The target is a DUF1858 domain-containing protein from Candidatus Altarchaeales: MFTKESTYQEVIAKEDAYKILAKHGVPCVSCPMAKYEMGKLKLGDISEMYGIDLKPLLEDLNKIK

The starting binder is an antibody Fv: VH: QVQLVQSGAEVKKPGSSVKVSCKASGYTFDDYVISWVRQAPGQGLEWIGGILPSTGLPNYNAKFQGRVTITVDKSTTTAYMELSSLRSEDTAVYFCARYIKGTGHRAFDVWGQGTTVTVSS VL: DIQMTQSPSSLSASVGDRVTITCKASQSISNKLAWYQQKPGKAPKFLIYAASSRASGVPDRFSGSGSGTDFTLTISSLQPEDFATYFCQQYKGRELTFGQGTKLEIK

Backbone model:
């Protein structure tokens, strides 16, 4: 079950999660040109940094089987 | 006492780069996004971009993408903004500012004093 | 991106006047709006966030209202120290944008 405390790395390990992240406006933070502390980057941080509505994002992410 | 103290004024030629520093004190540096905002003479405010120090995650205004790099040094609690390929239109006062913490509100509660960058031939 | 348009561009008023400045967003920004005061040669000063929440230390005479696309900053009884330029700023979008400013001058 994903929450605002889930890391980006935990989320993208799930198949098709990157499509849902993109749909909600999360930029590609794992692209080759990006340098981030991936193990520390939480969905809550992403939401605050980019102005993303966390509730509908989490709802969609938690539908993945 | 929460403070953002910026480096001094710069005079640059077109085509060069400038790097402005913003030293933070009086708070937990890693917890607050630091952004850069500029103001051309007699003009309004323009957001350039920001960075989350704990992760190094940046967010840039598309207008500046490719010319700006925002970085942090956590050991000195200092943020940097480097703007390359300078033009006369880049003449402005450059401010650093931080978001208010943990509210989902990306408004700037503390500002640096500003750094004047003049680009002239 | 989301454009912010302020009205009026400038305004003359006297001490004691009630002053209203407006800010219009090109699309809905909910309540994701802040107001700043700036005096010449100084950094902006944080006044209001969430459209209507006053920052710490900001006098009661400053109030904000609005939601969606139309927002208002009101100064209920203008003081000599209130002559400045005022900016709105939206933070709904990924990119932050400011209104062009409203210069409030002494009459």
């Amino acid at each position: 079950m994903f929450t605002k405390e889930s890391t980006y790395q935990e989320v993208i390990a799930k198949e098709d999660a990157y499509k849902i992240l993109a749909k909600h406006g999360v930029p590609c933070v794992s692209c080759p040109m990006a340098k981030y502390e991936m193990g520390k980057l939480k969905l809550g941080d992403i939401s605050e940094m980019y102005g993303i509505d966390l509730k509908p994002l989490l709802e969609d992410l938690n539908k993945i089987k | 006492q929460v403070q953002l103290v910026q480096s001094g004024a710069e005079v640059k030629k077109p085509g060069s780069s400038v790097k402005v520093s913003c030293k933070a004190s009086g708070y937990t540096f890693d917890d607050y996004v630091i952004s850069w905002v500029r103001q051309a003479p007699g003009q309004g405010l323009e957001w350039i971009g920001g960075i989350l120090p704990s992760t190094g995650l940046p967010n840039y205004n598309a207008k500046f993408q490719g010319r700006v790099t925002i970085t942090v040094d956590k050991s000195t609690t200092t943020a940097y903004m480097e703007l390359s390929s300078l033009r006369s239109e880049d003449t402005a006062v450059y401010f650093c500012a931080r978001y208010i913490k943990g509210t989902g509100h990306r408004a700037f509660d503390v500002w640096g004093q500003g750094t004047t960058v003049t680009v002239s031939s | 991106d989301i454009q912010m348009t302020q009205s009026p561009s400038s305004l003359s008023a006297s001490v004691g006047d009630r002053v209203t400045i407006t800010c219009k967003a090109s699309q809905s920004i909910s309540n994701k709006l802040a107001w700043y005061q700036q005096k010449p040669g100084k950094a902006p000063k944080f006044l209001i966030y969430a459209a209507s929440s006053r920052a710490s230390g900001v006098p009661d005479r400053f109030s904000g209202s609005g939601s969606g696309t139309d927002f208002t900053l009101t100064i209920s009884s203008l003081q000599p120290e209130d002559f400045a330029t005022y900016f709105c700023q939206q933070y709904k979008g990924r990119e932050l944008t400011f209104g062009q400013g409203t210069k409030l001058e002494i009459k």

The site centres on the target's helical D45, E48, M49 and Y50, with Y36, K40, L41 and D53 in neighbouring loops. Heavy-chain CDR-H2 supplies most of the packing, heavy-chain N59 and R106 hydrogen-bond to the backbone of target M49, and light-chain CDR-L3 reaches target Y50 and D53. Numbering is sequential along each chain. All structures and binding effects here are computed, not measured, and may be mistaken.

## Heavy-chain T103I

T103, in CDR-H3, only grazes target E48. Isoleucine is flagged for a large predicted loss of affinity. The variant has no reliable pose, so contacts cannot explain the loss, though the loop may need a small polar residue here.

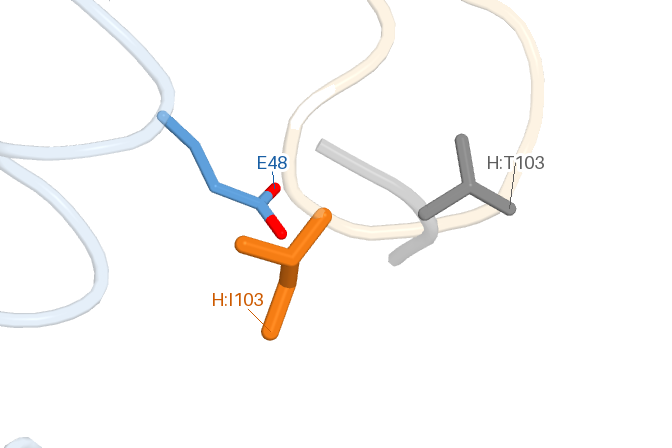
Heavy-chain T103I overlaid on the earlier pose near target E48, with the old side chain gray, the new one orange and the target blue. Dashes in these pictures mark polar contacts in a single prediction; a bond that most other predictions lack is treated as absent in the text.

## Heavy-chain P58Y

P58, in CDR-H2, rests against target Y36, and its backbone hydrogen-bonds to target Y50. The predicted effect of tyrosine is favorable, and it enters the working design. Both contacts persist, and heavy-chain L57 now reaches target I46. Removing proline's constraint may let that leucine settle deeper.

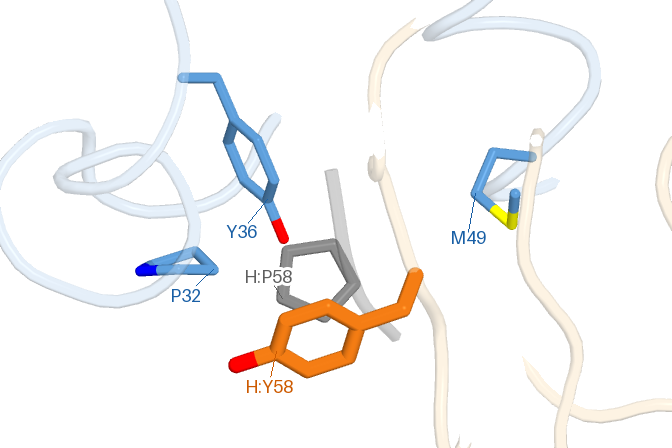
Heavy-chain P58Y with target P32, Y36 and M49.

## Heavy-chain G56S

G56, in the same loop, brushes target Y36. Modelled against the target, the serine variant shows essentially unchanged affinity and is set aside. Serine finds no stable partner, so its hydroxyl probably adds little.

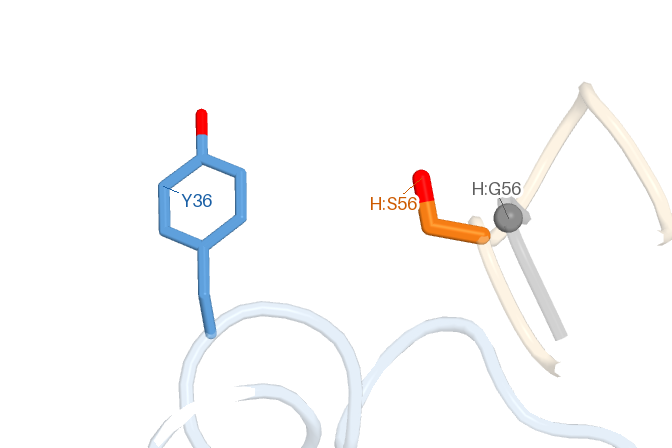
Heavy-chain G56S beside target Y36.

## Heavy-chain N59W

N59, in CDR-H2, bonds to the backbone of target M49 and packs against M49 and Y50. Tryptophan is flagged for a severe loss of predicted affinity and is dropped. No dependable pose emerges; the indole is probably too bulky to replace a closely fitted amide.

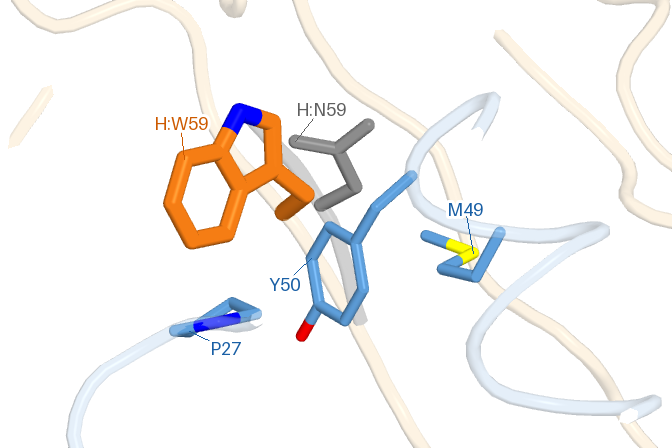
Heavy-chain N59W with target P27, M49 and Y50.

## Heavy-chain L52K

L52, in CDR-H2, lies against target D45. The computed effect of lysine is neutral, so leucine stays. Lysine forms salt bridges with target D45 and E48, but the cost of stripping water from those charges may cancel the benefit.

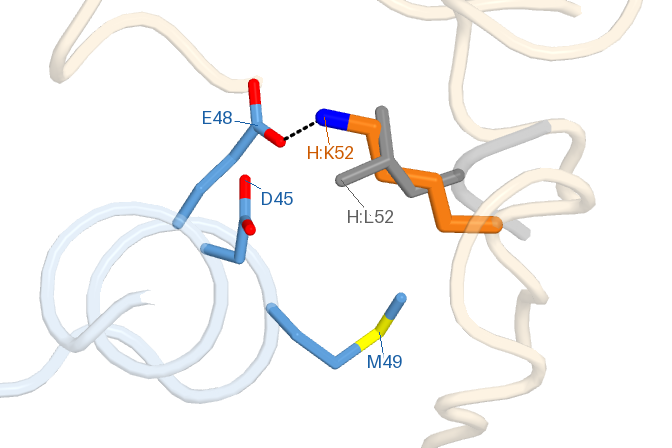
Heavy-chain L52K with target D45, E48 and M49.

## Heavy-chain V33N

V33, in CDR-H1, packs against target M49. The asparagine variant has about the same predicted affinity and is not kept. It gives up that packing for a hydrogen bond to target E48, apparently an even trade.

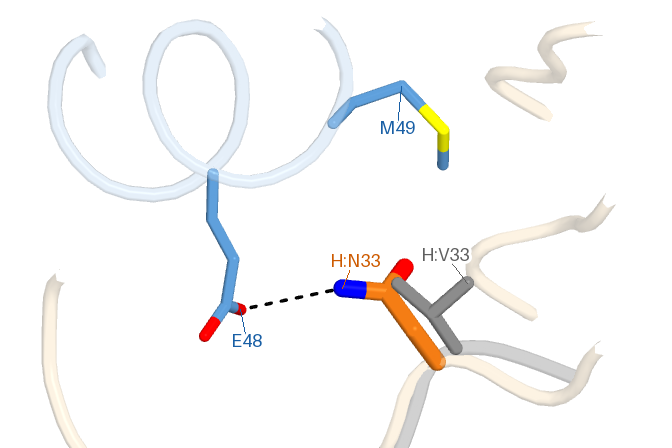
Heavy-chain V33N with target E48 and M49.

## Light-chain G93I

G93, in CDR-L3, lightly touches target Y50 and G51. Isoleucine is flagged for a predicted affinity loss, so glycine stays. The contact remains just as light, while heavy-chain R106 loses its bond to the backbone of target M49. The added bulk seems to disturb a neighbour without contributing any packing.

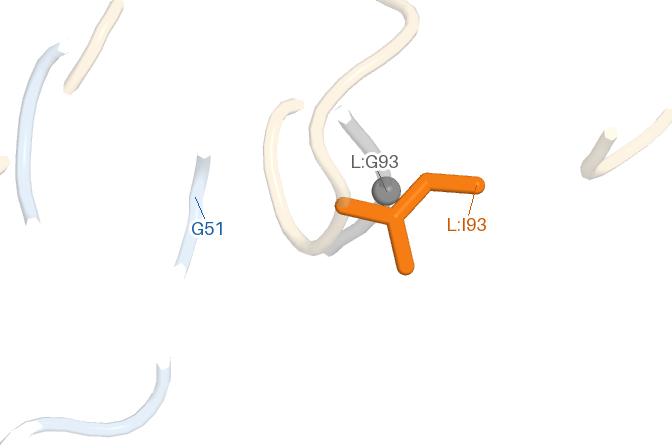
Light-chain G93I beside target G51.

## Heavy-chain G56F

G56, with its glancing contact to target Y36, now becomes phenylalanine. The modelled effect on binding is neutral, and glycine is retained. The ring lies against target Y36 and E37, but since neither it nor serine helps, this position looks tolerant and peripheral.

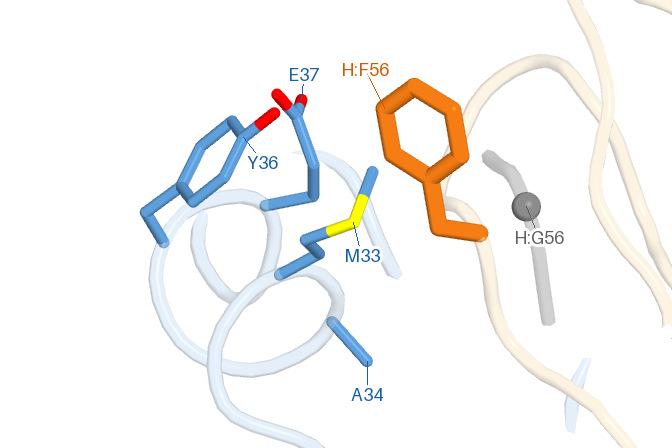
Heavy-chain G56F with target M33, A34, Y36 and E37.

## Heavy-chain R106K

In the working design, R106 of CDR-H3 hydrogen-bonds to the backbone of target E48 and M49 and leans on E48. The lysine variant shows a large loss in computed affinity and is discarded. Its pose is uncertain, but charge alone appears insufficient: lysine lacks the flat array of donors with which arginine can span neighbouring carbonyls.

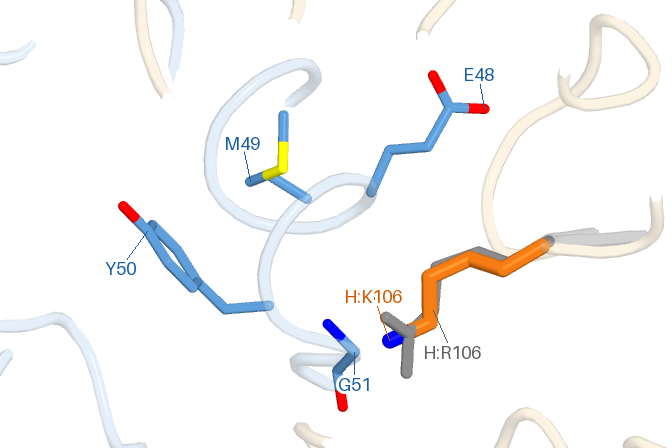
Heavy-chain R106K overlaid on the earlier pose, with target E48, M49, Y50 and G51.

## Heavy-chain N59R

N59, which holds the backbone of target M49 and contacts M49 and Y50, now becomes arginine. The change is flagged for a predicted loss and is not adopted. Arginine keeps only the Y50 packing. Heavy-chain R106 gains contact with target G51 but loses its M49 bond, and light-chain R94 leaves target Y50. As with tryptophan, a larger residue seems to fit poorly.

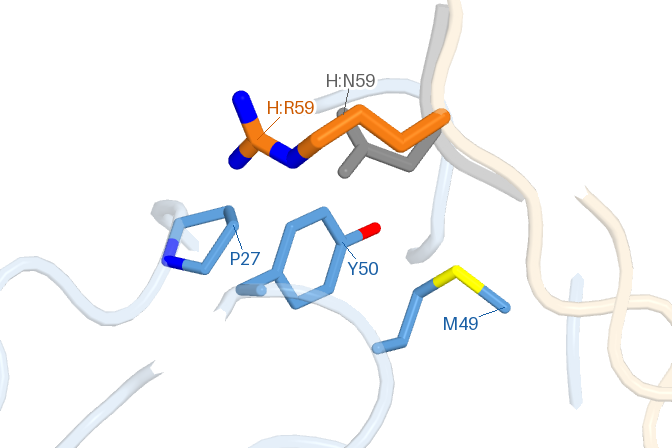
Heavy-chain N59R with target P27, M49 and Y50.

## Heavy-chain I100E

I100, in CDR-H3, scarcely reaches target E48. The predicted effect of glutamate is favorable, and it joins P58Y in the working design. Its own contact is equally marginal, but heavy-chain K101 now forms a salt bridge with target D45, and the backbones of heavy-chain G102 and T103 bond to target E48. The gain is probably indirect, through a loop conformation that better suits these acidic residues.

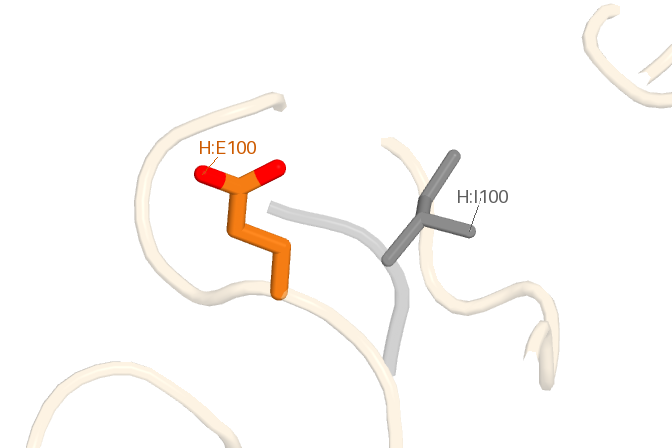
Heavy-chain I100E, with the old binder overlaid on the new pose and no target residue close enough to draw.

## Heavy-chain R106H

Histidine replaces R106, which bridges the backbone of target E48 and M49. Modelled against the target, this variant loses a great deal of affinity, and arginine stays. There is no trustworthy pose; histidine is shorter and mostly uncharged, and probably cannot reach the same carbonyls.

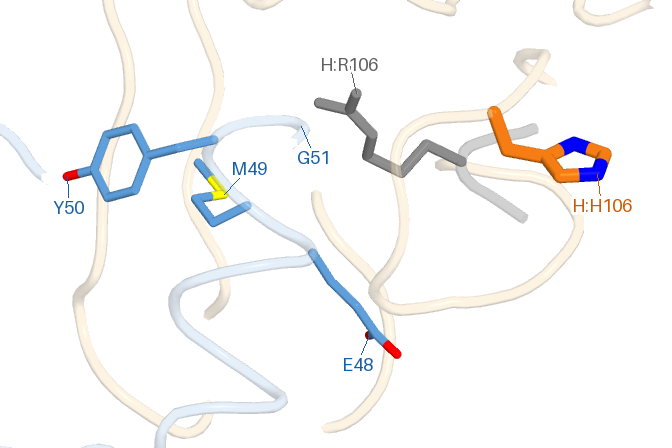
Heavy-chain R106H with target E48, M49, Y50 and G51.

## Heavy-chain G104Y

G104, in CDR-H3, bonds to target E48 through its backbone. Tyrosine is flagged as making little difference to predicted affinity and is left out. It keeps that bond, packs against target G44 and E48, and hydrogen-bonds to target S47 and the G44 backbone. However, the salt bridge from heavy-chain K101 to target D45 disappears, which may offset these additions.

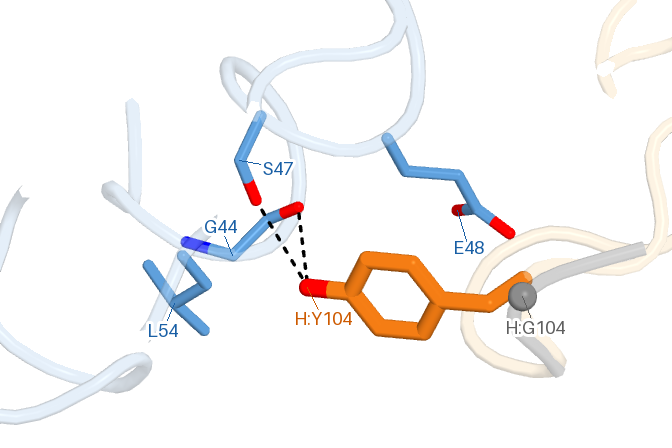
Heavy-chain G104Y with target G44, S47, E48 and L54.

## Heavy-chain R106F

R106, resting on target E48 and bonded to the E48 and M49 backbone, now becomes phenylalanine. The computed effect is strongly detrimental, and the change is rejected. No pose is well defined, but the ring cannot donate hydrogen bonds. Together with lysine and histidine, this suggests a need for arginine's particular reach and geometry.

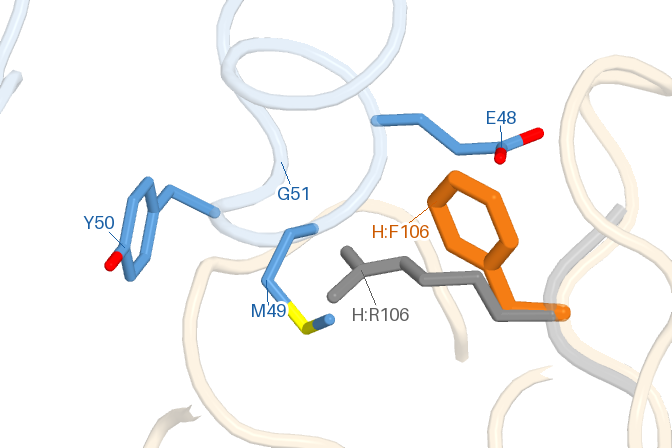
Heavy-chain R106F overlaid on the earlier pose, with target E48, M49, Y50 and G51.

## Heavy-chain L57P

L57, in CDR-H2, nestles among target M33, Y36, L41, I46, M49 and Y50. The proline variant suffers a large loss of predicted affinity, so leucine remains. Proline retains only target L41, and heavy-chain L52, T55 and Y58 lose their packing against target D45, K40 and Y36, respectively. It probably both empties a hydrophobic pocket and distorts the loop.

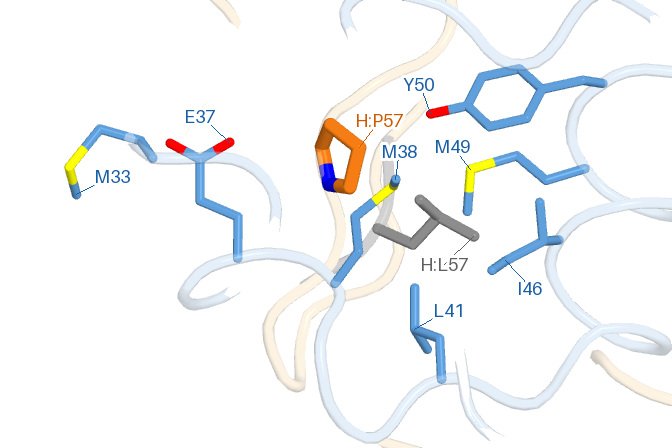
Heavy-chain L57P with target M33, E37, M38, L41, I46, M49 and Y50.

## Heavy-chain K101H

K101, in CDR-H3, forms the salt bridge with target D45. Histidine is flagged as roughly neutral for predicted affinity, and lysine stays. The ring packs against and hydrogen-bonds to target D45 and E48. CDR-H2 gains backbone bonds to target K35 and M33 and packing against D45, but some packing against target K40, Y36 and E48 is lost elsewhere. The rearrangement appears to balance out.

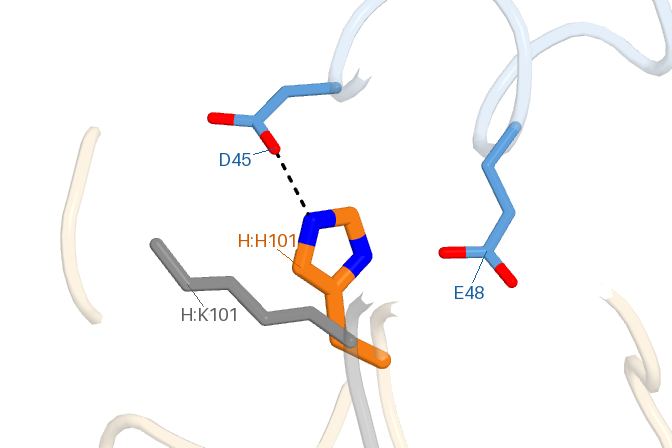
Heavy-chain K101H with target D45 and E48.

## What the target favors

The best design carries heavy-chain P58Y and I100E and is predicted to bind far better than the start, with moderate confidence in its modelled interface.

Its sequence is: VH: QVQLVQSGAEVKKPGSSVKVSCKASGYTFDDYVISWVRQAPGQGLEWIGGILPSTGLYNYNAKFQGRVTITVDKSTTTAYMELSSLRSEDTAVYFCARYEKGTGHRAFDVWGQGTTVTVSS VL: DIQMTQSPSSLSASVGDRVTITCKASQSISNKLAWYQQKPGKAPKFLIYAASSRASGVPDRFSGSGSGTDFTLTISSLQPEDFATYFCQQYKGRELTFGQGTKLEIK

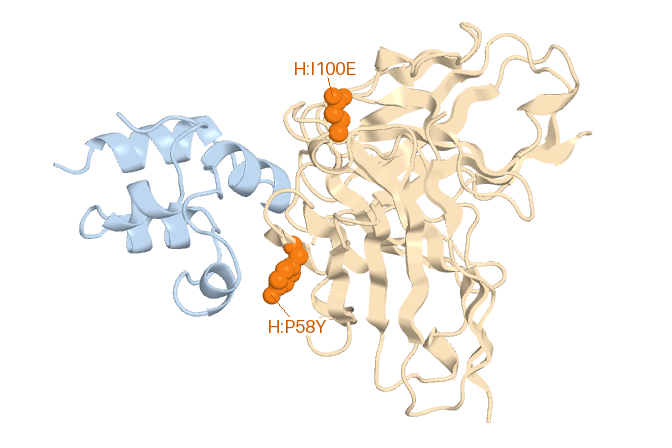
The final complex, with the target pale blue, the binder pale orange and the changed side chains, heavy-chain Y58 and E100, as orange spheres.

The predictions favor an interface built on three heavy-chain side chains: leucine at 57 to fill the hydrophobic pocket, a compact asparagine at 59 to bond to the backbone of target M49, and arginine at 106 to span the backbone of target E48 and M49. They also favor heavy-chain tyrosine at 58 and glutamate at 100, probably because these help seat L57 and present CDR-H3 to target D45 and E48.

Heavy-chain positions 33, 52, 56, 101 and 104 tolerate the changes tried, but new contacts there bring no expected gain. The predictions argue against proline at heavy-chain 57, bulk at 59 and replacement of R106. They also disfavor isoleucine at heavy-chain 103 and light-chain 93, where small residues seem to matter even when their direct contact with the target is slight.